# Shaping a minibinder against a single-stranded DNA-binding protein

The target, a single-stranded DNA-binding protein from Betaproteobacteria: MAASVNEVRLIGNIGRTPELNYLPSGMPVVDLSVATTSRRKEKETGDRLEKTQWHRVVFYGNTALAVAEYATKSRQVYIEGEIDYDSYEKSGVTHYVTKIFGRSFQLLGPTPAAARGEAPAGGYDQGDDIPG

The starting binder, 64 residues long: GYYNYDERFAEMLKERFRKKVEDVAILKKGFLLVKLKEGYPYIFLPVKGMSREQVVRMVERVLQ

Predicted structure:
């Protein structure tokens, strides 16, 4: 049983259509860009302020195949995953970067009618099909 | 740098793809960080276990 919790949930918009890649093992992998926008009010003026943040989500296996097949730029998506930290050194300085290991994704909203010609399809959630 | 890839390889990638790529870094956990000149700032490419030639081809495909 886990002694800790590391979970991320996002709803946002896909920044660009992802490209499917494969590791030497044959494992499918995809990197998805997701934007979230938060809003707050300025205390004294009541003005609304917006902040857009970009998230990088890496999917492996069957979930990566589903992302590559169905995810397109601008579509709204629901994602579950976990935070991972990485780093590199450049000119003697350590730089830290954050990515998300995606465990599931689900497209939200209607499928464009021109692309399918029919009623909207439901979401795609493959859950625990890829450990790890 | 890192044993599989070094800063010279990262600079070669940056120069080869300079039309779209602003910077390249090799991450400790086997990822290549590719910073783009336009659009969204970073791409994470898993490169662990790949040859230099495989990495070049993967970057070409992702950037087309």
């Amino acid at each position: 049983m886990a002694a800790s919790v590391n979970e991320v949930r996002l709803i946002g918009n896909i920044g660009r259509t992802p490209e499917l890649n494969y590791l030497p093992s044959g494992m499918p992998v995809v990197d998805l860009s997701v934007a979230t926008t938060s809003r707050r009010k300025e205390k004294e003026t009541g003005d609304r302020l917006e902040k857009t943040q970009w998230h990088r989500v890496v999917f492996y296996g069957n979930t990566a195949l589903a992302v590559a097949e169905y995810a397109t730029k601008s579509r709204q998506v629901y994602i579950e995953g976990e935070i991972d930290y990485d780093s590199y050194e450049k000119s003697g300085v350590t730089h830290y970067v954050t990515k998300i290991f995606g465990r599931s994704f689900q497209l939200l909203g209607p499928t464009p009618a021109a692309a399918r010609g029919e009623a909207p399809a439901g979401g795609y959630d493959q859950g625990d099909d890829i450990p790890g | 740098g890192y044993y599989n890839y070094d800063e010279r390889f990262a600079e070669m990638l940056k120069e080869r793809f300079r039309k779209k790529v602003e910077d390249v870094a090799i991450l400790k956990k086997g990822f290549l960080l590719v910073k783009l000149k336009e659009g969204y700032p970073y791409i994470f490419l898993p490169v662990k276990g790949m040859s230099r030639e495989q990495v070049v081809r993967m970057v070409e495909r992702v950037l087309q």

The site lies mostly on target strands, where hydrophobic side chains such as L23, W54, Y88 and V97 mix with charged ones such as R56, D84 and K99. The binder meets it with three strands, their neighbouring loops and its second helix. Every structure and outcome here is computed, and none comes from a measurement.

Each design makes substitutions in the binder, starting from the best design so far and competing against it. Only a winner's substitutions carry forward.

## Design 1

Q: Would you expect E7R, I26Y and L33M to destabilise the complex?

A: Yes, it is predicted to be less stable. Binder L33, in strand 2, rests against target Y88, while binder E7 and I26 only graze the site. The variant cannot be placed reliably, so the contacts identify no culprit.

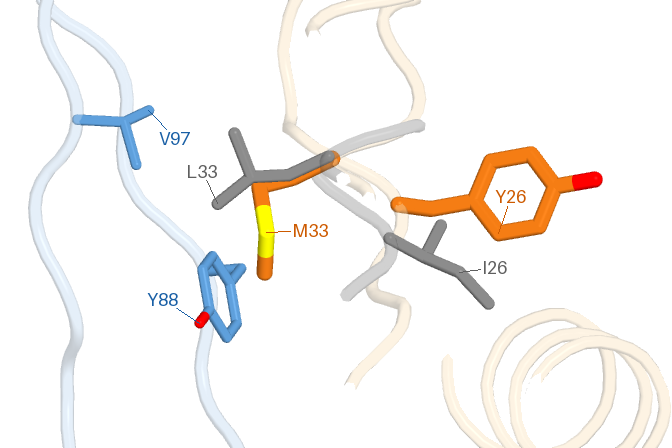
L33M and I26Y near target Y88 and V97, with old side chains gray, new ones orange and target residues blue. Only one of the repeated predictions is pictured each time, with dashes for its possible hydrogen bonds; some don't hold up in repeat predictions, and the text doesn't count them.

## Design 2

Q: Which word fits the G39K variant's binding: stronger or weaker?

A: Weaker, by prediction. This loop glycine has no lasting target contact, and the variant's position is uncertain, so contacts offer no explanation. Perhaps the loop needs a backbone shape that glycine adopts more easily.

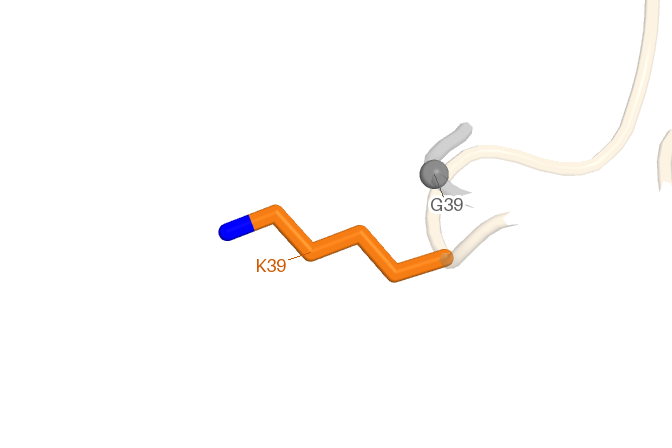
G39K, overlaid on the earlier pose, with no target residue close enough to draw.

## Design 3

Q: Would L27F, K29N, F31Y and V62I be a gain or a loss for binding?

A: A predicted loss, with no dependable arrangement of the complex. Beforehand, binder L27 nestles among target D86, Y88 and V97, binder K29 forms a salt bridge with target D84, and binder F31 lies against target K99 and F101. Binder V62 is peripheral. Added bulk or lost charge could be responsible.

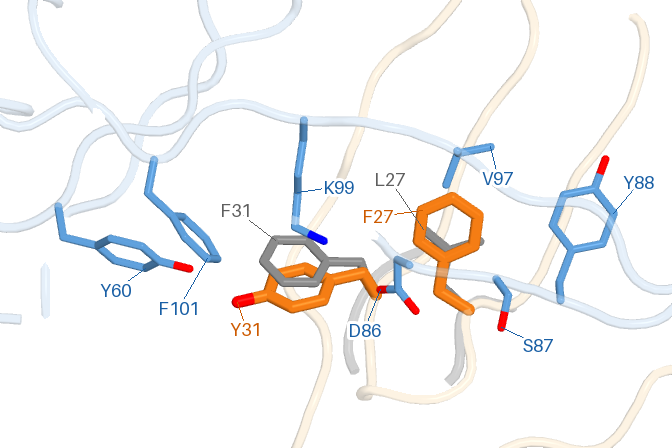
L27F and F31Y, overlaid on the earlier pose, near target Y88, V97, K99 and F101.

## Design 4

Q: What's the binding verdict on D23M, L27F and K28F?

A: Unfavourable: weaker predicted binding, with no clear placement. Methionine cannot reproduce binder D23's salt bridge to target K90, and phenylalanine may again crowd binder position 27. Binder K28 bonds to target D86 and S87 through its backbone, making that substitution harder to interpret.

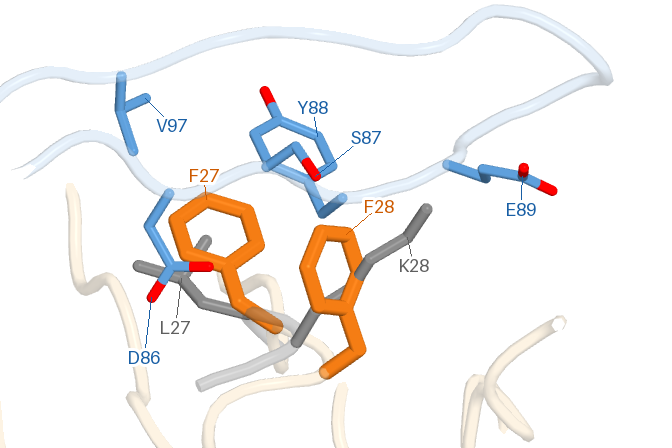
L27F and K28F, overlaid on the earlier pose, near target D86, S87 and Y88.

## Design 5

Q: Do E38D, Y40S, Y42F and F44I favour binding or disfavour it?

A: They favour it greatly in the prediction, and this becomes the best design so far. In the binder's loop, position 38 stays out of steady contact. Y40S gives up packing against target G15, R16 and W54 and a hydrogen bond to G15's backbone, leaving only a light touch on R16.

In strand 3, binder F42 packs against target R56, and its backbone bonds to target R16 and S33 instead of R56. Binder I44 retains contact with target R56 and K99 but loses V97. Nearby, binder P41 gains a backbone hydrogen bond to target R16 and packing against S33, while binder L45 reaches target D31. Smaller side chains may let this stretch settle differently, though no single substitution can take the credit.

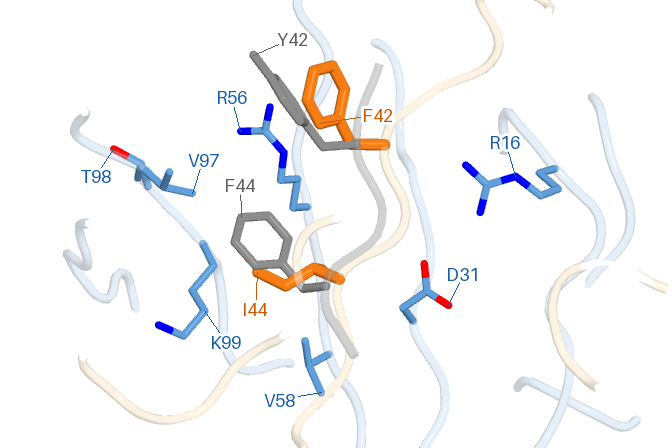
F44I and Y42F near target R16, D31, R56 and K99.

## Design 6

Q: What's the verdict on V62A?

A: Unfavourable, with weaker modelled binding. In helix 2, valine brushes target E19 and N21, whereas alanine brushes target R16. Elsewhere, binder L45 loses target D31 and binder P46 loses target Y60, suggesting that trimming a peripheral side chain shifts how the binder sits.

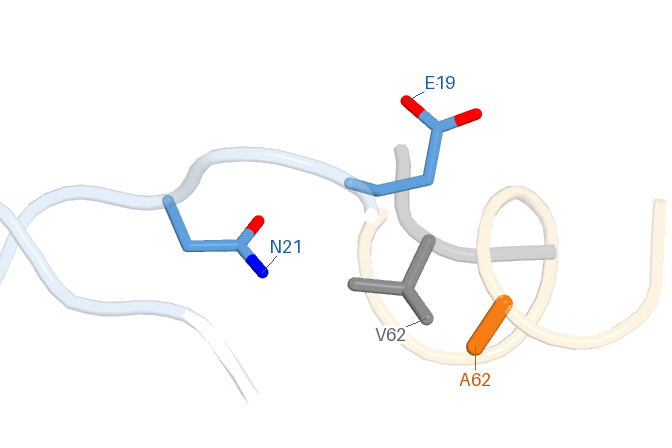
V62A near target E19 and N21.

## Design 7

Q: Would you expect M12R, L27F, I44F and Q54E to destabilise the complex?

A: Yes, severely, according to the prediction. Binder M12 and Q54 make little or no target contact, but L27 and I44 both pack into the site. Aromatic rings there may fit poorly, although the new contacts are too uncertain to tell.

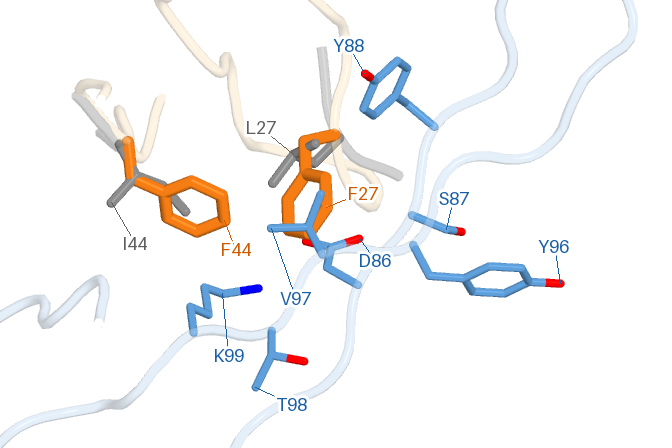
I44F and L27F, overlaid on the earlier pose, near target Y88, V97 and K99.

## Design 8

Q: Is the P46G variant's binding stronger or weaker?

A: Much weaker, as computed, with no trustworthy binding geometry. Binder P46, in strand 3, sits against target L23, V29 and Y60. Glycine removes the ring that covers this hydrophobic patch and also frees the backbone. Either could matter.

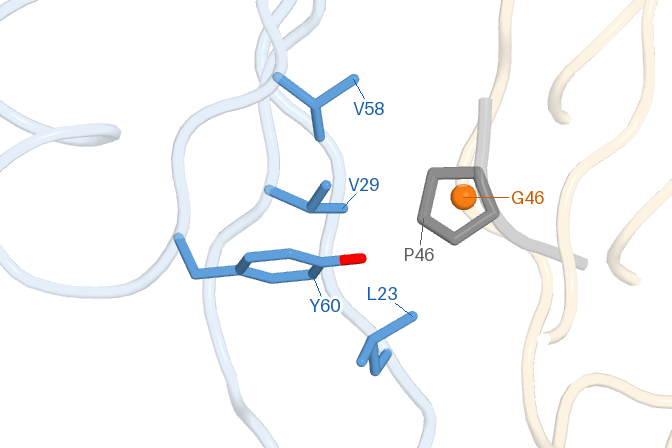
P46G near target L23, V29, V58 and Y60.

## Design 9

Q: Would D23N, P41S, F42N and R61Q be a gain or a loss?

A: A large predicted loss, leaving the interface unresolved. Binder P41 packs against target S33 and W54, and binder F42 against target R56, surfaces that small polar residues may cover poorly. The other substitutions remove charges beside target K90 and E19.

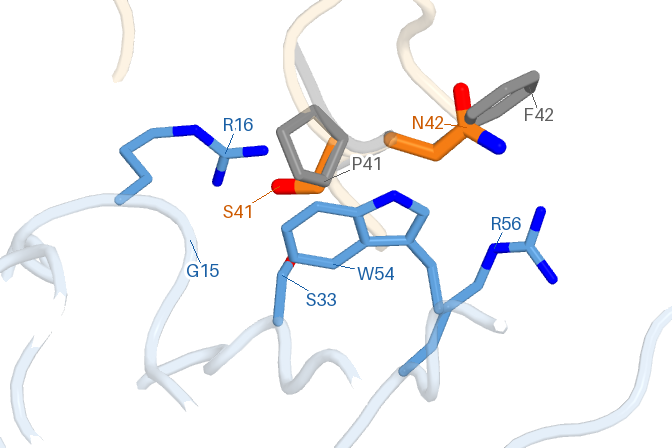
F42N and P41S, overlaid on the earlier pose, near target R16, S33, W54 and R56.

## Design 10

Q: What's the binding verdict on P41I, M50L and R61Y?

A: Very unfavourable: far weaker predicted binding. All three alter contacts: binder P41 with target W54, binder M50 with target L23 and P24, and binder R61 with target E19 and the L20 backbone. The new placement is doubtful, and their effects cannot be separated.

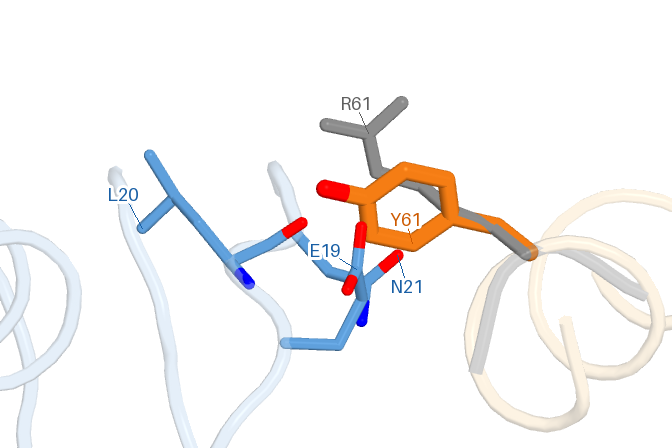
R61Y, overlaid on the earlier pose, near target E19, L20 and N21.

## Design 11

Q: Do A25E, L27H, S40Q and I44H favour binding or disfavour it?

A: They strongly disfavour it in the model, which settles on no convincing fit. Binder S40 hardly meets the target, but A25 and L27 lean on target Y88, and binder I44 on target R56 and K99. Polar replacements plausibly spoil that packing.

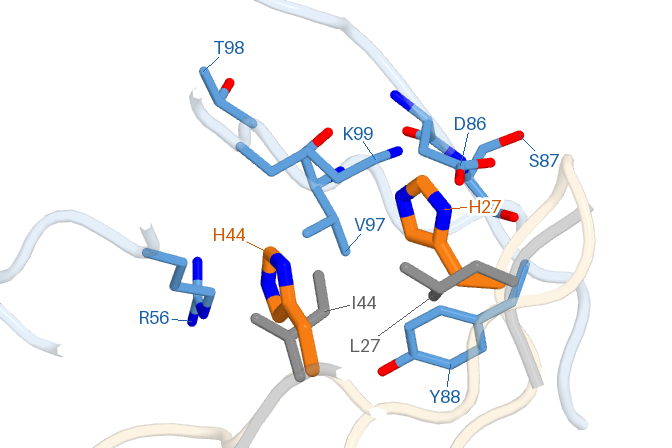
I44H and L27H, overlaid on the earlier pose, near target R56, Y88, V97 and K99.

## Design 12

Q: What's the verdict on E7H, K28R and Q64R?

A: Unfavourable, with far weaker computed binding and an uncertain orientation. Binder E7 and Q64 only skim the target, while binder K28 has a salt bridge to target E89 alongside its backbone bonds. Arginine preserves that charge, so the old contacts do not readily explain the drop.

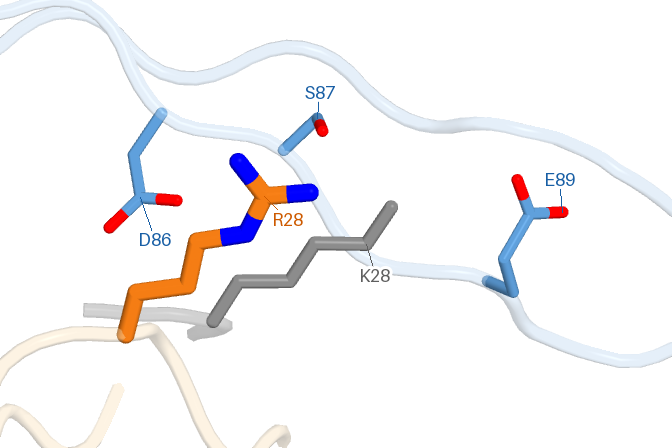
K28R near target D86, S87 and E89.

## Design 13

Q: Would L27G, K29R and F42K be a gain or a loss for binding?

A: A heavy predicted loss, with no reliable new contacts to read. Glycine removes the side chain facing target Y88 and V97, arginine reshapes the partner of target D84, and lysine brings positive charge toward target R56. Each could contribute.

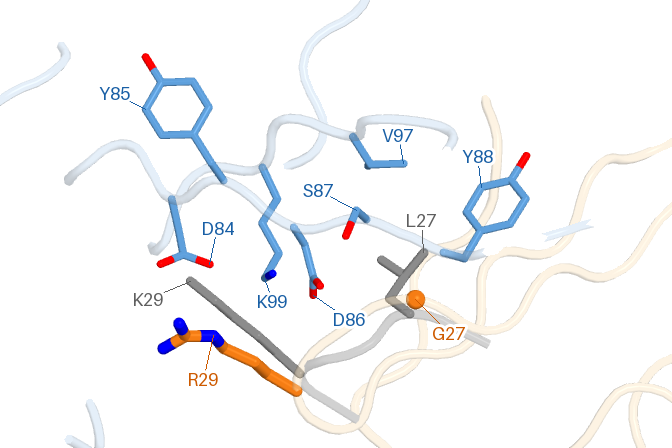
K29R and L27G, overlaid on the earlier pose, near target D84, D86, Y88 and V97.

## Design 14

Q: Would you expect L33T to destabilise the complex?

A: Yes, the modelled complex is far less stable and poorly defined. Binder L33 lies against target R56 and V97. Threonine, shorter and branched next to the backbone, may surrender that packing without offering anything in return.

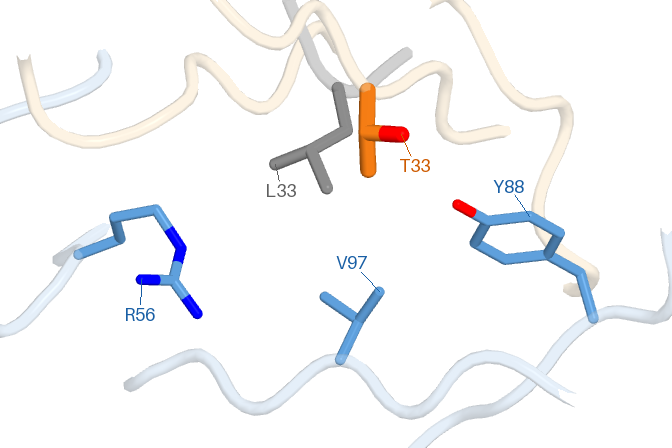
L33T near target R56, Y88 and V97.

## Design 15

Q: Which word fits the R61N variant's binding: stronger or weaker?

A: Stronger, by prediction, making this the best design so far. In helix 2, arginine packs against target E19 and bonds to the target L20 backbone. Asparagine keeps that hydrogen bond and adds one to target N21, while binder Q64 takes up packing against E19. The short amide seems well spaced for this polar edge.

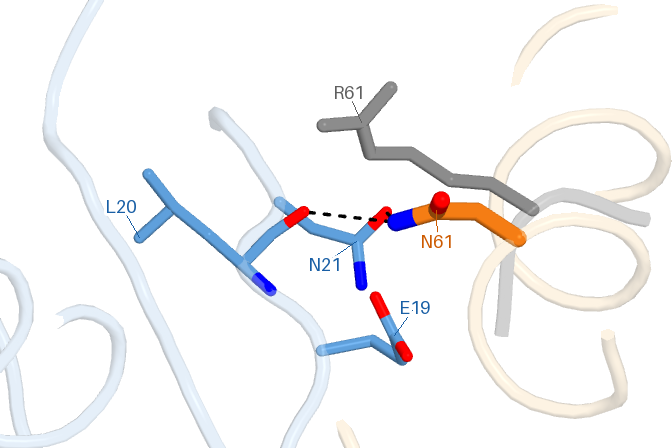
R61N near target E19, L20 and N21.

## Design 16

Q: What's the binding verdict on D23Q, L27R, F31I and F42L?

A: Unfavourable: much weaker predicted binding, with no secure placement. The binder loses the charge paired with target K90, puts a charge beside target Y88 and V97, and gives up the ring against target K99 and F101. Binder F42 has only light contacts beforehand. The cause could be shared.

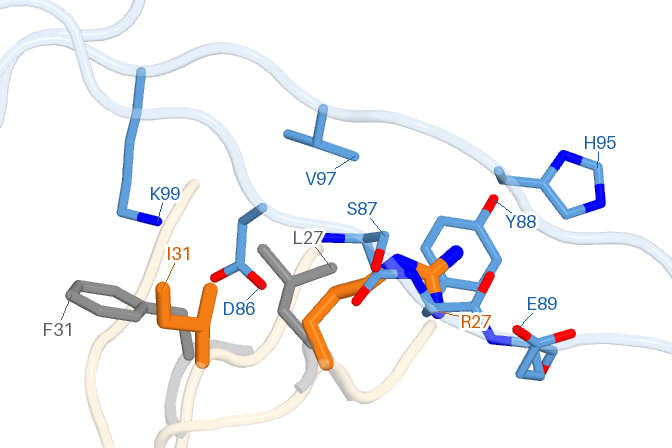
L27R and F31I, overlaid on the earlier pose, near target D86, Y88, V97 and K99.

## Design 17

Q: Do P41I, F42N and Q64F favour binding or disfavour it?

A: They sharply disfavour it, as modelled, and the binder's position becomes unclear. Replacing binder P41 and F42 may disturb the stretch facing target R16, S33 and W54. Phenylalanine also lacks the amide with which binder Q64 can hydrogen-bond to target E19.

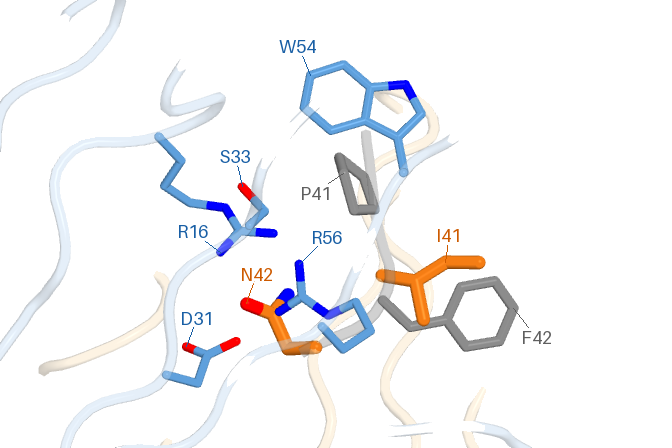
P41I and F42N, overlaid on the earlier pose, near target R16, S33, W54 and R56.

## Design 18

Q: What's the verdict on Y3E, Y5L and L33D?

A: Favourable: predicted binding improves, and all three are kept. Binder positions 3 and 5 have no steady target contact before or after. Binder D33 preserves leucine's packing against target V97 and adds a salt bridge to target R56. That pairing is a plausible explanation, although L33D is not tested alone.

Binder F42 also gains packing against target W54, and binder I44 gains a backbone bond to target D31 and contact with target V58. Meanwhile, target R16 loses its bond to binder P41 and its packing with binder I43.

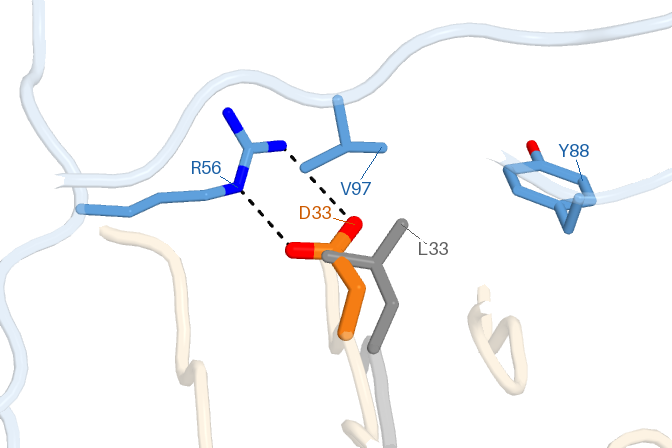
L33D near target R56, Y88 and V97.

## What this target wants

Design 18 is the best overall, with far better predicted binding than the start. It carries Y3E, Y5L, L33D, E38D, Y40S, Y42F, F44I and R61N.

Its sequence: GYENLDERFAEMLKERFRKKVEDVAILKKGFLDVKLKDGSPFIILPVKGMSREQVVRMVENVLQ

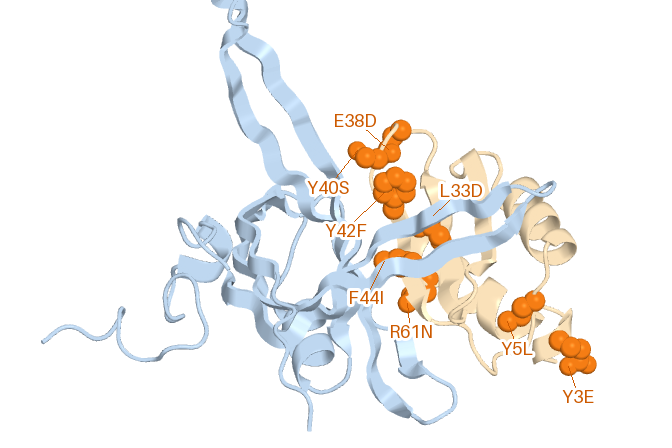
The final complex, with the target pale blue, the binder pale orange and side chains that differ from the start as orange spheres.

The predictions favour compact nonpolar side chains along the binder's strands: A25 and L27 against target Y88, I44 against target R56, V58 and K99, and P46 against target L23, V29 and Y60. Rings extend the packing, with binder F31 on target K99 and F101, and binder P41 and F42 on target W54.

They also favour matched polar partners. Binder lysines 28 and 29 pair with target E89 and D84 beside a run of backbone hydrogen bonds. Binder D33 pairs with target R56, and the short amide of binder N61 meets target L20 and N21.

The clearest substitutions to avoid, each tested alone, are P46G and L33T, followed by G39K and V62A. Every design replacing binder L27 or P41, or changing F42 to a nonaromatic residue, also fares worse in the predictions, but those warnings are less certain because other substitutions always accompany them.